The target was a DUF2249 domain-containing protein from Eubacteriales, possibly a single domain of it.

Target sequence: MSYENWKGKAQWFQTMDVRHIQGSFFEGLKKRAEALEVGEGLHIIQTFEPHPLYAVMEGLGYEHHTEQRGEAEFHVWFCRVEKKEGDSSAPFKPLALLNYPMIKVSASVR

Starting nanobody, numbered sequentially along the chain: DVQLQESGGGLVQAGGSLRLSCAASGSIDDFYQVGWWRQAPGKEREFVARILIDGSTKLADSVKGRFTISIDSAENTLALQMNRLKPEDTAVYYCFANLFNNYWGQGTQVTVSS

The two are predicted to dock like this:
């Protein structure tokens, strides 16, 4: 919806800077997002615009606002604006994966 | 989990060329993007090039016209062709991939002598 409706709260959202994290942070982020109430949110700093994450968070009832503050510095604020009916009882379905072709990078293991 | 391994680095004279490759191993999942970053001594890691799952590419301004990023679908490797190398391209080059989680390679040294 509109970032203007929750912009004043976004400055207080907890920040997760994930730009150089090796490995898994997503499960923790998702669990936190599932636990937040309407009006609460997260501030994520990433090296690229994280389009797949937008769909995950939308499925949990979040709006987002993204600002690029450098060539590889994207700030995304997610605010929960509703709780979706199925969030508490069913696994999240990643709609973003259905809309993006996948690229695999693989080779023989040494 | 996923492990990325770079290869193709080395010492080259200014004006020369190198081709870097990145291979993935372990539990290979689909990725949203794959790319290259580099880090010179005493500097922050900086973006070089990336490919998104829709095939679109982006290169840093400092390497446009000299570097080409590609995916070798037969080998399932990410490649970086580096032409007209300059001493300022000297750095450790890291392969990077992600969908939700971030995966970094261990890095390969590229040294360009004048």
């Amino acid at each position: 919806m509109s970032y203007e409706n929750w912009k004043g709260k976004a400055q207080w959202f907890q920040t997760m800077d994930v730009r150089h994290i090796q490995g898994s942070f997503f499960e923790g982020l998702k669990k936190r997002a599932e636990a937040l109430e309407v009006g609460e949110g997260l501030h994520i700093i990433q090296t690229f615009e994280p389009h797949p994450l937008y769909a995950v968070m939308e499925g949990l009832g979040y709006e987002h606002h993204t600002e690029q503050r450098g060539e590889a510095e994207f700030h995304v604020w997610f605010c929960r604006v509703e709780k979706k009916e199925g969030d508490s009882s069913a696994p999240f379905k990643p709609l973003a994966l259905l809309n993006y072709p996948m690229i695999k990078v693989s080779a023989s293991v040494r | 989990d996923v492990q990325l391994q770079e290869s193709g680095g080395g010492l080259v004279q200014a004006g020369g060329s190198l081709r870097l490759s990145c291979a993935a191993s372990g539990s290979i999942d689909d990725f949203y993007q794959v790319g290259w970053w580099r880090q010179a001594p005493g500097k922050e890691r900086e973006f070089v090039a990336r490919i998104l799952i829709d095939g679109s590419t982006k290169l840093a301004d400092s390497v446009k016209g000299r570097f080409t990023i590609s995916i070798d679908s037969a080998e399932n490797t990410l490649a970086l062709q580096m032409n007209r190398l300059k001493p300022e391209d000297t750095a450790v080059y890291y392969c990077f991939a992600n969908l939700f989680n971030n995966y970094w390679g261990q890095g390969t040294q590229v040294t360009v002598s004048s």

All structures below were modelled, and every effect on binding is a prediction drawn from them rather than a measurement.

The first round made the edit L52Y in the binder's CDR2, and it was predicted to be neutral. L52 had held no consistent contact with the target, and the tyrosine only grazed target F48 and Y100. Binder R50 gained a hydrogen bond to the backbone of target T47, while binder N102 lost a backbone hydrogen bond to target G23. The larger ring seemed to find little to lie against, and the starting design remained the template.

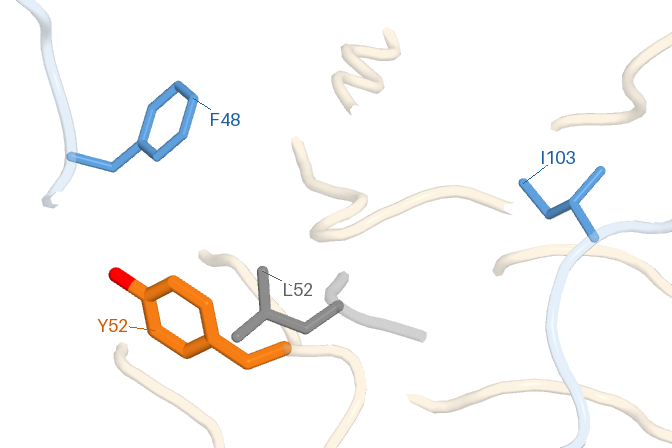
The edit L52Y near target F48 and I103, with the old side chain in gray, the new one in orange and target residues in blue. These views use one predicted model apiece and draw its polar contacts as dashes; only those that persist from model to model count as bonds in the text.

Y32G, in CDR1, ranked worse than the template. The tyrosine had rested against target F48, H51 and P52, and with glycine in its place the model could not position the binder reliably. Aromatic rings stack well on proline and on other rings, so the edit probably removed a useful packing surface, and it may also have loosened the loop. It was discarded.

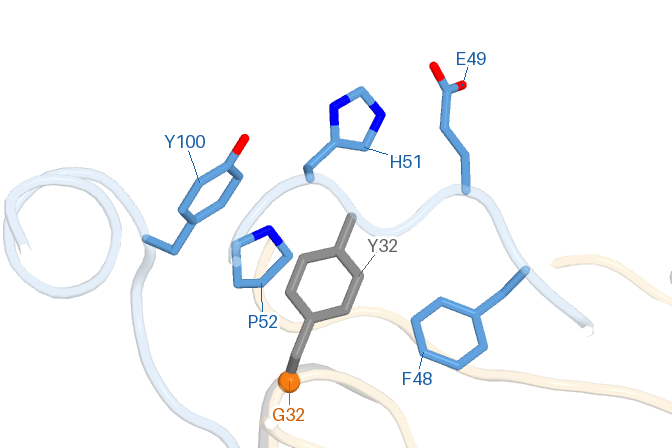
Y32G laid onto the earlier design's pose, with target F48, E49, H51, P52 and Y100.

The next round tested N101D in CDR3, which was predicted to be beneficial. The asparagine had lain against target G23 and S24 and hydrogen-bonded to the backbone of F25 and F26. Aspartate kept those backbone bonds and the contact with S24, and added a hydrogen bond to S24, although binder N102 lost its backbone bond to G23. A carboxylate is a good acceptor for backbone amides and a serine hydroxyl, which plausibly suited this spot where a target loop leads into a helix. The design with D101 became the template.

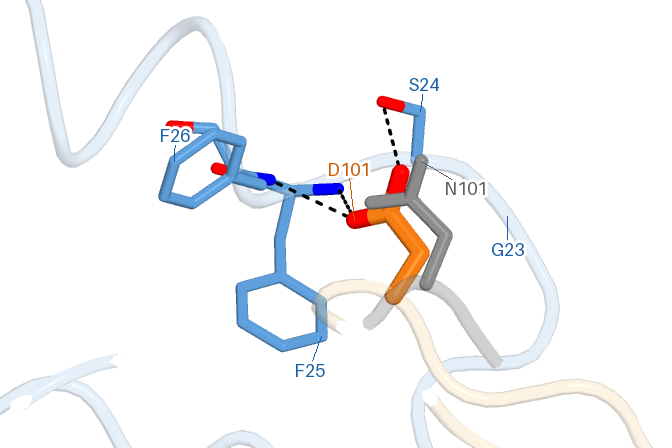
N101D beside target G23, S24, F25 and F26.

With D101P at the same position, the binder was far less likely to bind, by the model. No dependable pose emerged. Proline has no side-chain acceptor to replace the aspartate's bonds to target S24, F25 and F26, and its ring restricts the backbone, so both lost bonds and a distorted CDR3 could have contributed. D101 was retained.

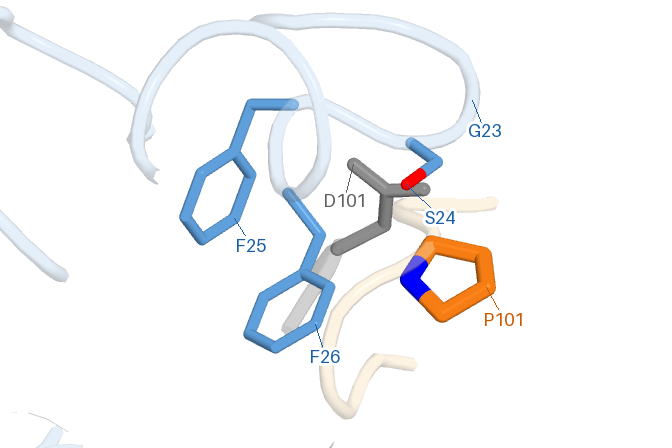
D101P with target G23, S24, F25 and F26.

The neighbouring CDR3 edit F100G also ranked far worse. The phenylalanine had sat against target F26, P52, V56 and F92, and the glycine variant could not be placed with confidence. Those residues form a nonpolar patch, and the result suggested that covering it with a large hydrophobic side chain was a mainstay of the interface. The template kept F100.

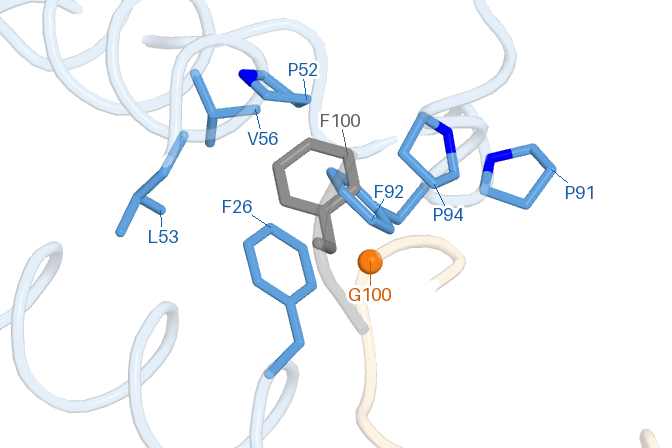
F100G among target F26, P52, L53, V56, P91, F92 and P94.

D54S, in CDR2, left the ranking essentially unchanged. The aspartate had only brushed target L98 and Y100, and the serine made no lasting contact. The binder moved somewhat, and its Y32 gained a hydrogen bond to target H51. Position 54 appeared too peripheral for this exchange of small polar residues to matter, and the edit was not kept.

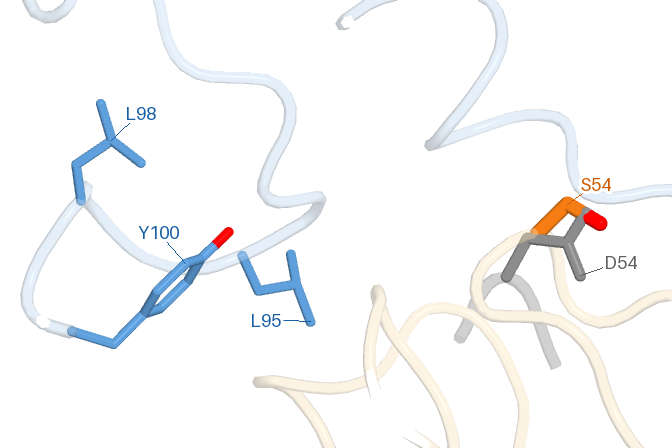
D54S near target L95, L98 and Y100.

The following round combined D29F in CDR1 with N98A in CDR3, and the pair was superior by the score. In a shifted pose, F29 lay against target K104, which the aspartate had scarcely reached, and A98 contacted target F48 as the asparagine had. A phenyl ring can rest on the aliphatic stem of a lysine, and alanine avoids burying a polar amide beside an aromatic ring. Either could have helped, but their effects were not separated. Both edits entered the template.

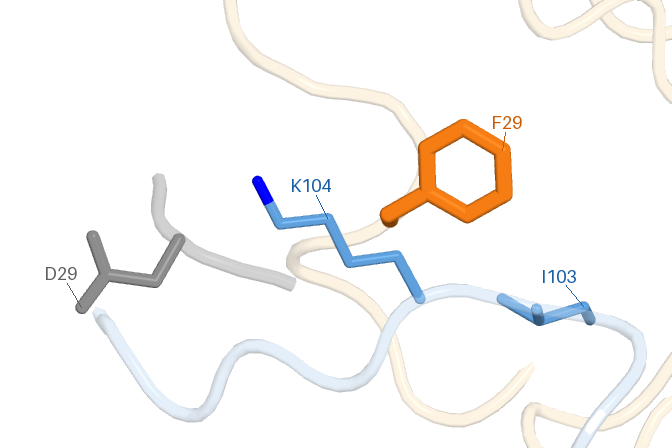
D29F with target I103 and K104, the old binder laid onto the new pose.

F29Y in CDR1, together with L99A in CDR3, was expected to give a weaker binder. As the pose moved, residue 29 left target K104 and came only lightly against P94 and L95. L99 had contacted target P52 and F92, whereas alanine reached only F92, though binder F100 picked up target P91. Less nonpolar cover over P52 was a plausible cost, but the loss could not be assigned to one edit, and both were dropped.

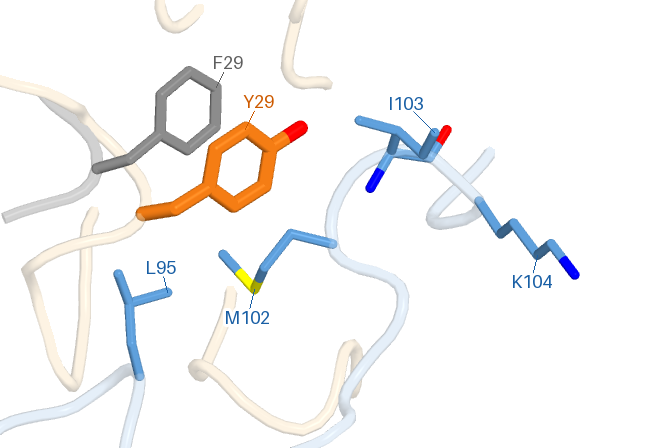
F29Y with target L95, M102, I103 and K104.

Y32W in CDR1 was then paired with N102D in CDR3, and the variant was inferior by the score. The binder adopted a different pose, in which tryptophan kept target F48 and P52, lost H51 and spread over S24, F25, F26 and L53. Binder N102 had touched target F25 and hydrogen-bonded to Q46 and the backbone of V18, while the aspartate bonded only to the backbone of S24. Broader aromatic contact therefore did not ensure a better design. The bulkier ring or the loss of the asparagine's hydrogen-bond donor may have displaced the binder, and neither edit was adopted.

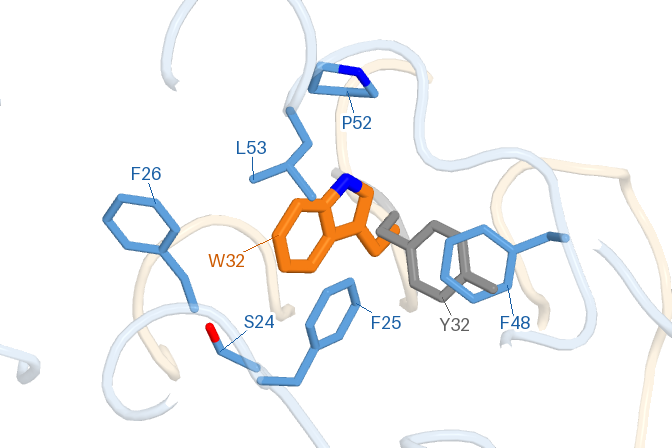
Y32W with target S24, F25, F26, F48, P52 and L53, the old binder laid onto the new pose.

Another round joined Y32N in CDR1 to L52W in CDR2, a combination predicted to be deleterious. Asparagine retained target P52 but lost F48 and H51, and the tryptophan, like the leucine before it, found no stable partner. The pose shifted, and binder R50 bonded to the backbone of target T47. Given the earlier glycine result, the missing ring at 32 was the likelier cause, although this pair did not isolate it. The template stood.

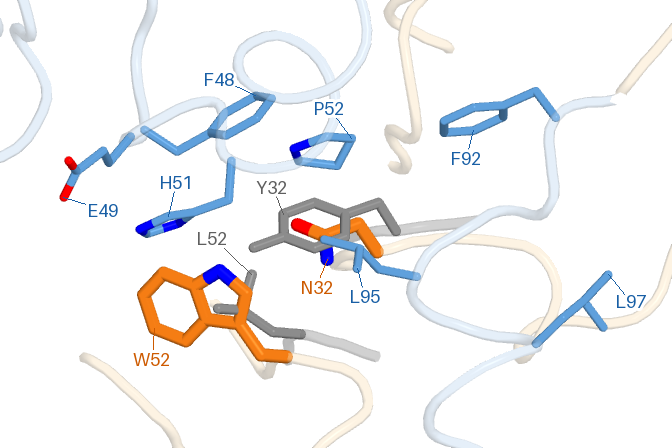
Y32N and L52W with target F48, E49, H51, P52, F92, L95 and L97.

F29Y returned alongside I51A in CDR2, and this variant ranked about level with the template. With some movement of the binder, residue 29 exchanged target K104 for I103, and A51 came just within reach of I103, where the isoleucine had made no regular contact. Tyrosine thus seemed tolerable at 29, which pointed tentatively to L99A as the liability in the earlier pair. Neither edit was carried forward.

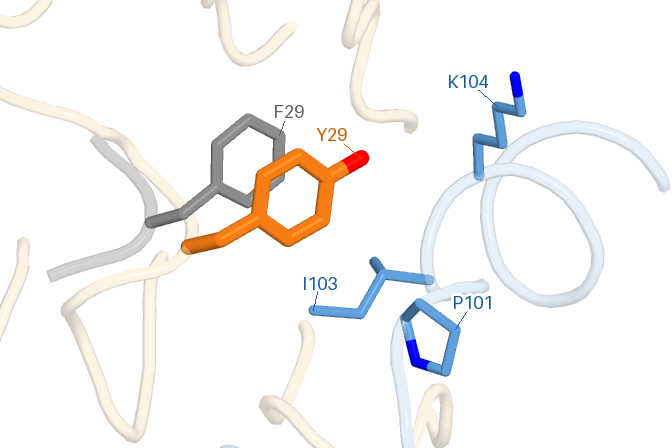
F29Y with target P101, I103 and K104.

The single edit Q33V, in CDR1, was expected to make a much stronger binder. Glutamine and valine both lay against target F48, so the contacts alone did not explain the size of the gain. One inference was that a compact, nonpolar side chain suited the phenyl ring better than a flexible amide, which must shed water to be buried. V33 became part of the template.

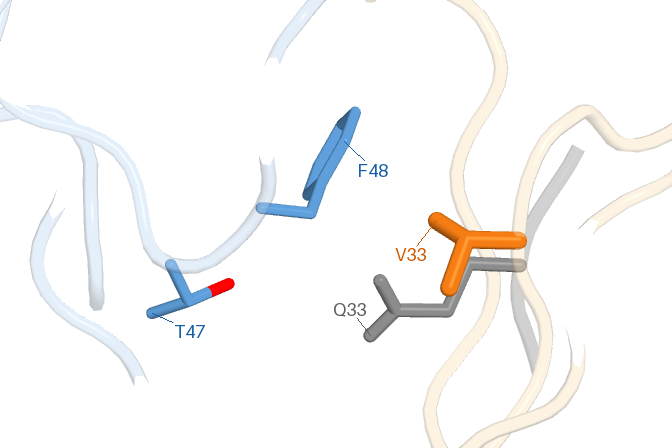
Q33V beside target T47 and F48.

Two CDR2 edits, I53F and K58N, were together predicted to be neutral. The isoleucine's contact with target L97 disappeared, as did the lysine's marginal approach to Q68 and E71, and neither new residue engaged the target consistently. In the adjusted pose, binder R50 hydrogen-bonded to the backbone of target T47 and E71. Gains and losses may have cancelled, or all may have been minor. The template was left as it was.

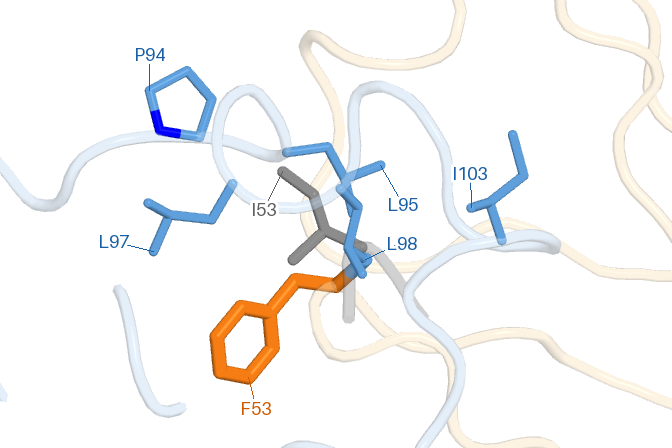
I53F with target P94, L95, L97, L98 and I103.

N102L, in CDR3, made the design less likely to bind, by the model. Leucine traded the asparagine's hydrogen bonds to target Q46 and the V18 backbone for packing against R19 and F48. Binder F96 also lost target F48, and binder W104 lost target Q22. Nonpolar contact apparently could not replace the amide's bonds, and the edit was rejected.

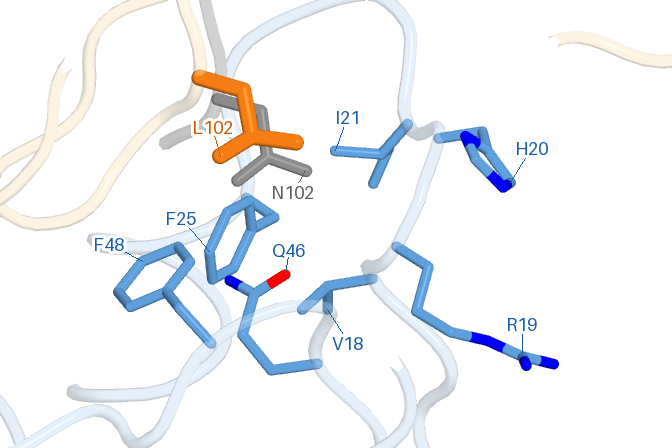
N102L among target V18, R19, H20, I21, F25, Q46 and F48.

A polar replacement at that position, N102T, likewise ranked worse. Threonine made neither hydrogen bond and only skimmed target I21, G23, F25 and Q46. Binder F96 again lost target F48, although binder D101 gained contact with target F26. Polarity alone seemed insufficient, and the site probably needed the reach and geometry of the asparagine amide. N102 stayed.

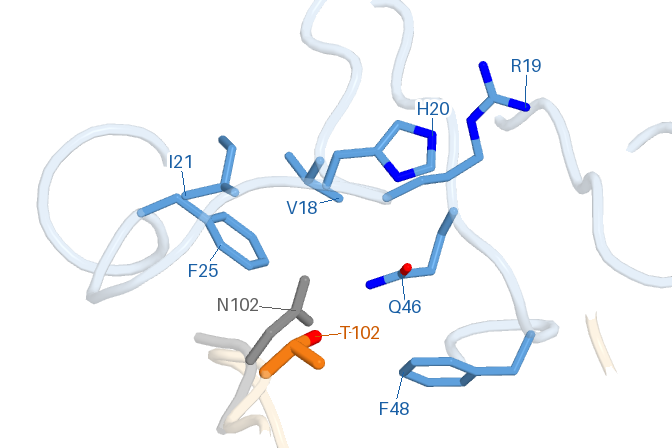
N102T among target V18, R19, H20, I21, F25, Q46 and F48.

I53V in CDR2 with L99V in CDR3 was neither superior nor inferior by the score. Residue 53 moved from target L97 to L95 and L98, V99 preserved the leucine's contacts with target P52 and F92, and binder F100 added target L53. Unlike alanine, valine was apparently large enough to keep P52 covered. These conservative edits were not retained.

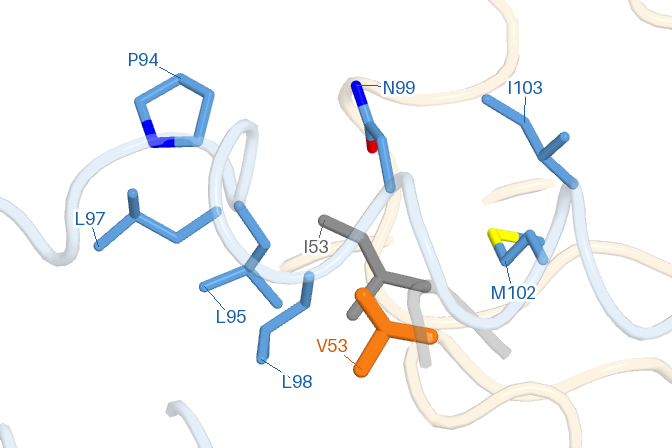
I53V with target P94, L95, L97, L98, N99, M102 and I103.

The round combining F29L in CDR1 with N102D in CDR3 was predicted to be strongly deleterious. In the template, F29 by then rested on target M102 and I103, and binder N102 bonded to target V18 and Q46, but the variant yielded no trustworthy pose. Aspartate cannot donate a hydrogen bond to a backbone carbonyl as asparagine can, and it would put a second negative charge next to binder D101. This agreed with the other results at 102, though the loss of the ring at 29 may have contributed. Both edits were discarded.

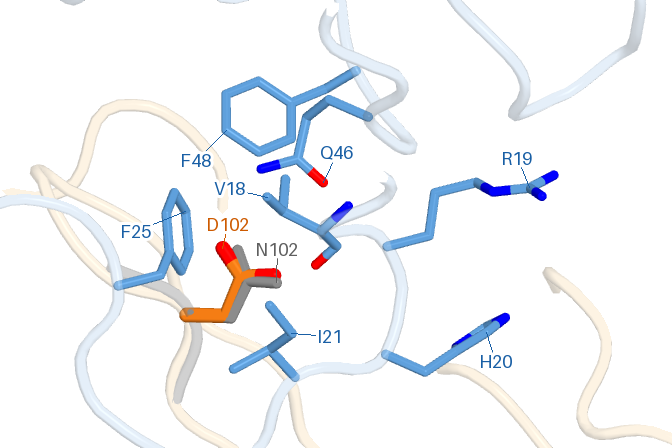
N102D laid onto the earlier design's pose, with target V18, R19, H20, I21, F25, Q46 and F48.

D101L, in CDR3, was expected to be a far weaker binder. Leucine lay against target G23 and S24 but made none of the hydrogen bonds to S24, F25 and F26. New contact between binder Y32 and target Y100, and a restored backbone bond between binder N102 and target G23, did not compensate. Taken with the asparagine and proline variants, this suggested that position 101 depended on accepting hydrogen bonds. The aspartate remained.

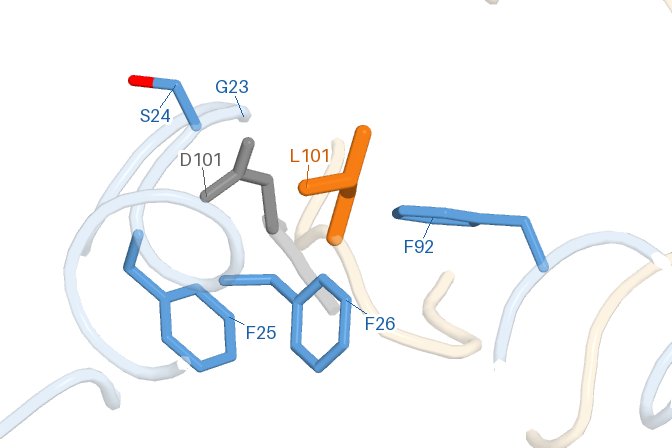
D101L beside target G23, S24, F25, F26 and F92.

K58T, in CDR2, ranked better than the template. The lysine had been at the edge of contact with target Q68 and E71, and threonine made no persistent contact, while binder R50 gained a hydrogen bond to the E71 backbone. A shorter, uncharged neighbour may have let the arginine settle there. However, the same bond had appeared in the neutral I53F and K58N pair, so the contacts did not fully account for the gain. The edit was kept.

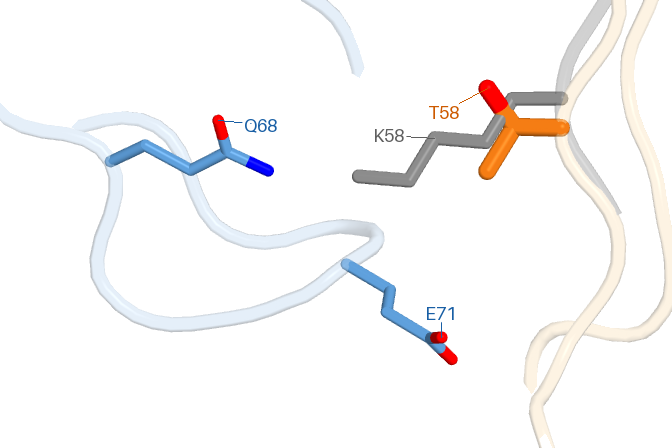
K58T near target Q68 and E71.

The best design overall carried D29F, Q33V, K58T, N98A and N101D. It ranked far better than the starting nanobody, and its interface was modelled with confidence.

Final sequence: DVQLQESGGGLVQAGGSLRLSCAASGSIFDFYVVGWWRQAPGKEREFVARILIDGSTTLADSVKGRFTISIDSAENTLALQMNRLKPEDTAVYYCFAALFDNYWGQGTQVTVSS

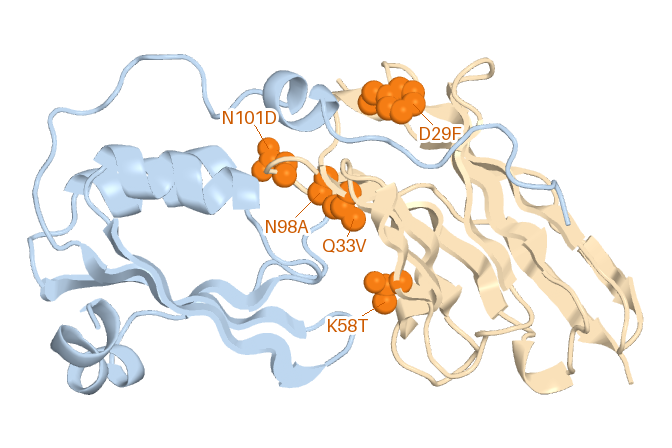
The whole final complex, with the target in pale blue, the binder in pale orange and the side chains that differ from the start as orange spheres.

The predictions favored a binder that joined nonpolar packing to precisely placed hydrogen bonds. The packing called for a large hydrophobic residue, F100, on target F26, P52 and V56, with leucine or valine at binder position 99 covering P52. It also favored Y32 across target F48, H51 and P52, and the small nonpolar V33 against F48, which binder F96 and A98 also contacted. The hydrogen bonds called for an acceptor at binder position 101, preferably aspartate, facing target S24 and the backbone of F25 and F26, and for asparagine at 102 bridging target V18 and Q46.

At the margins, the predictions mildly favored threonine at binder position 58 and were compatible with either phenylalanine or tyrosine at 29, while edits at 51 to 54 brought no evident gain. They argued against glycine at 32 or 100, against proline or leucine at 101, and against every replacement tried at 102. Above all, they disfavored giving up the CDR3 hydrogen bonds in exchange for additional hydrophobic contact.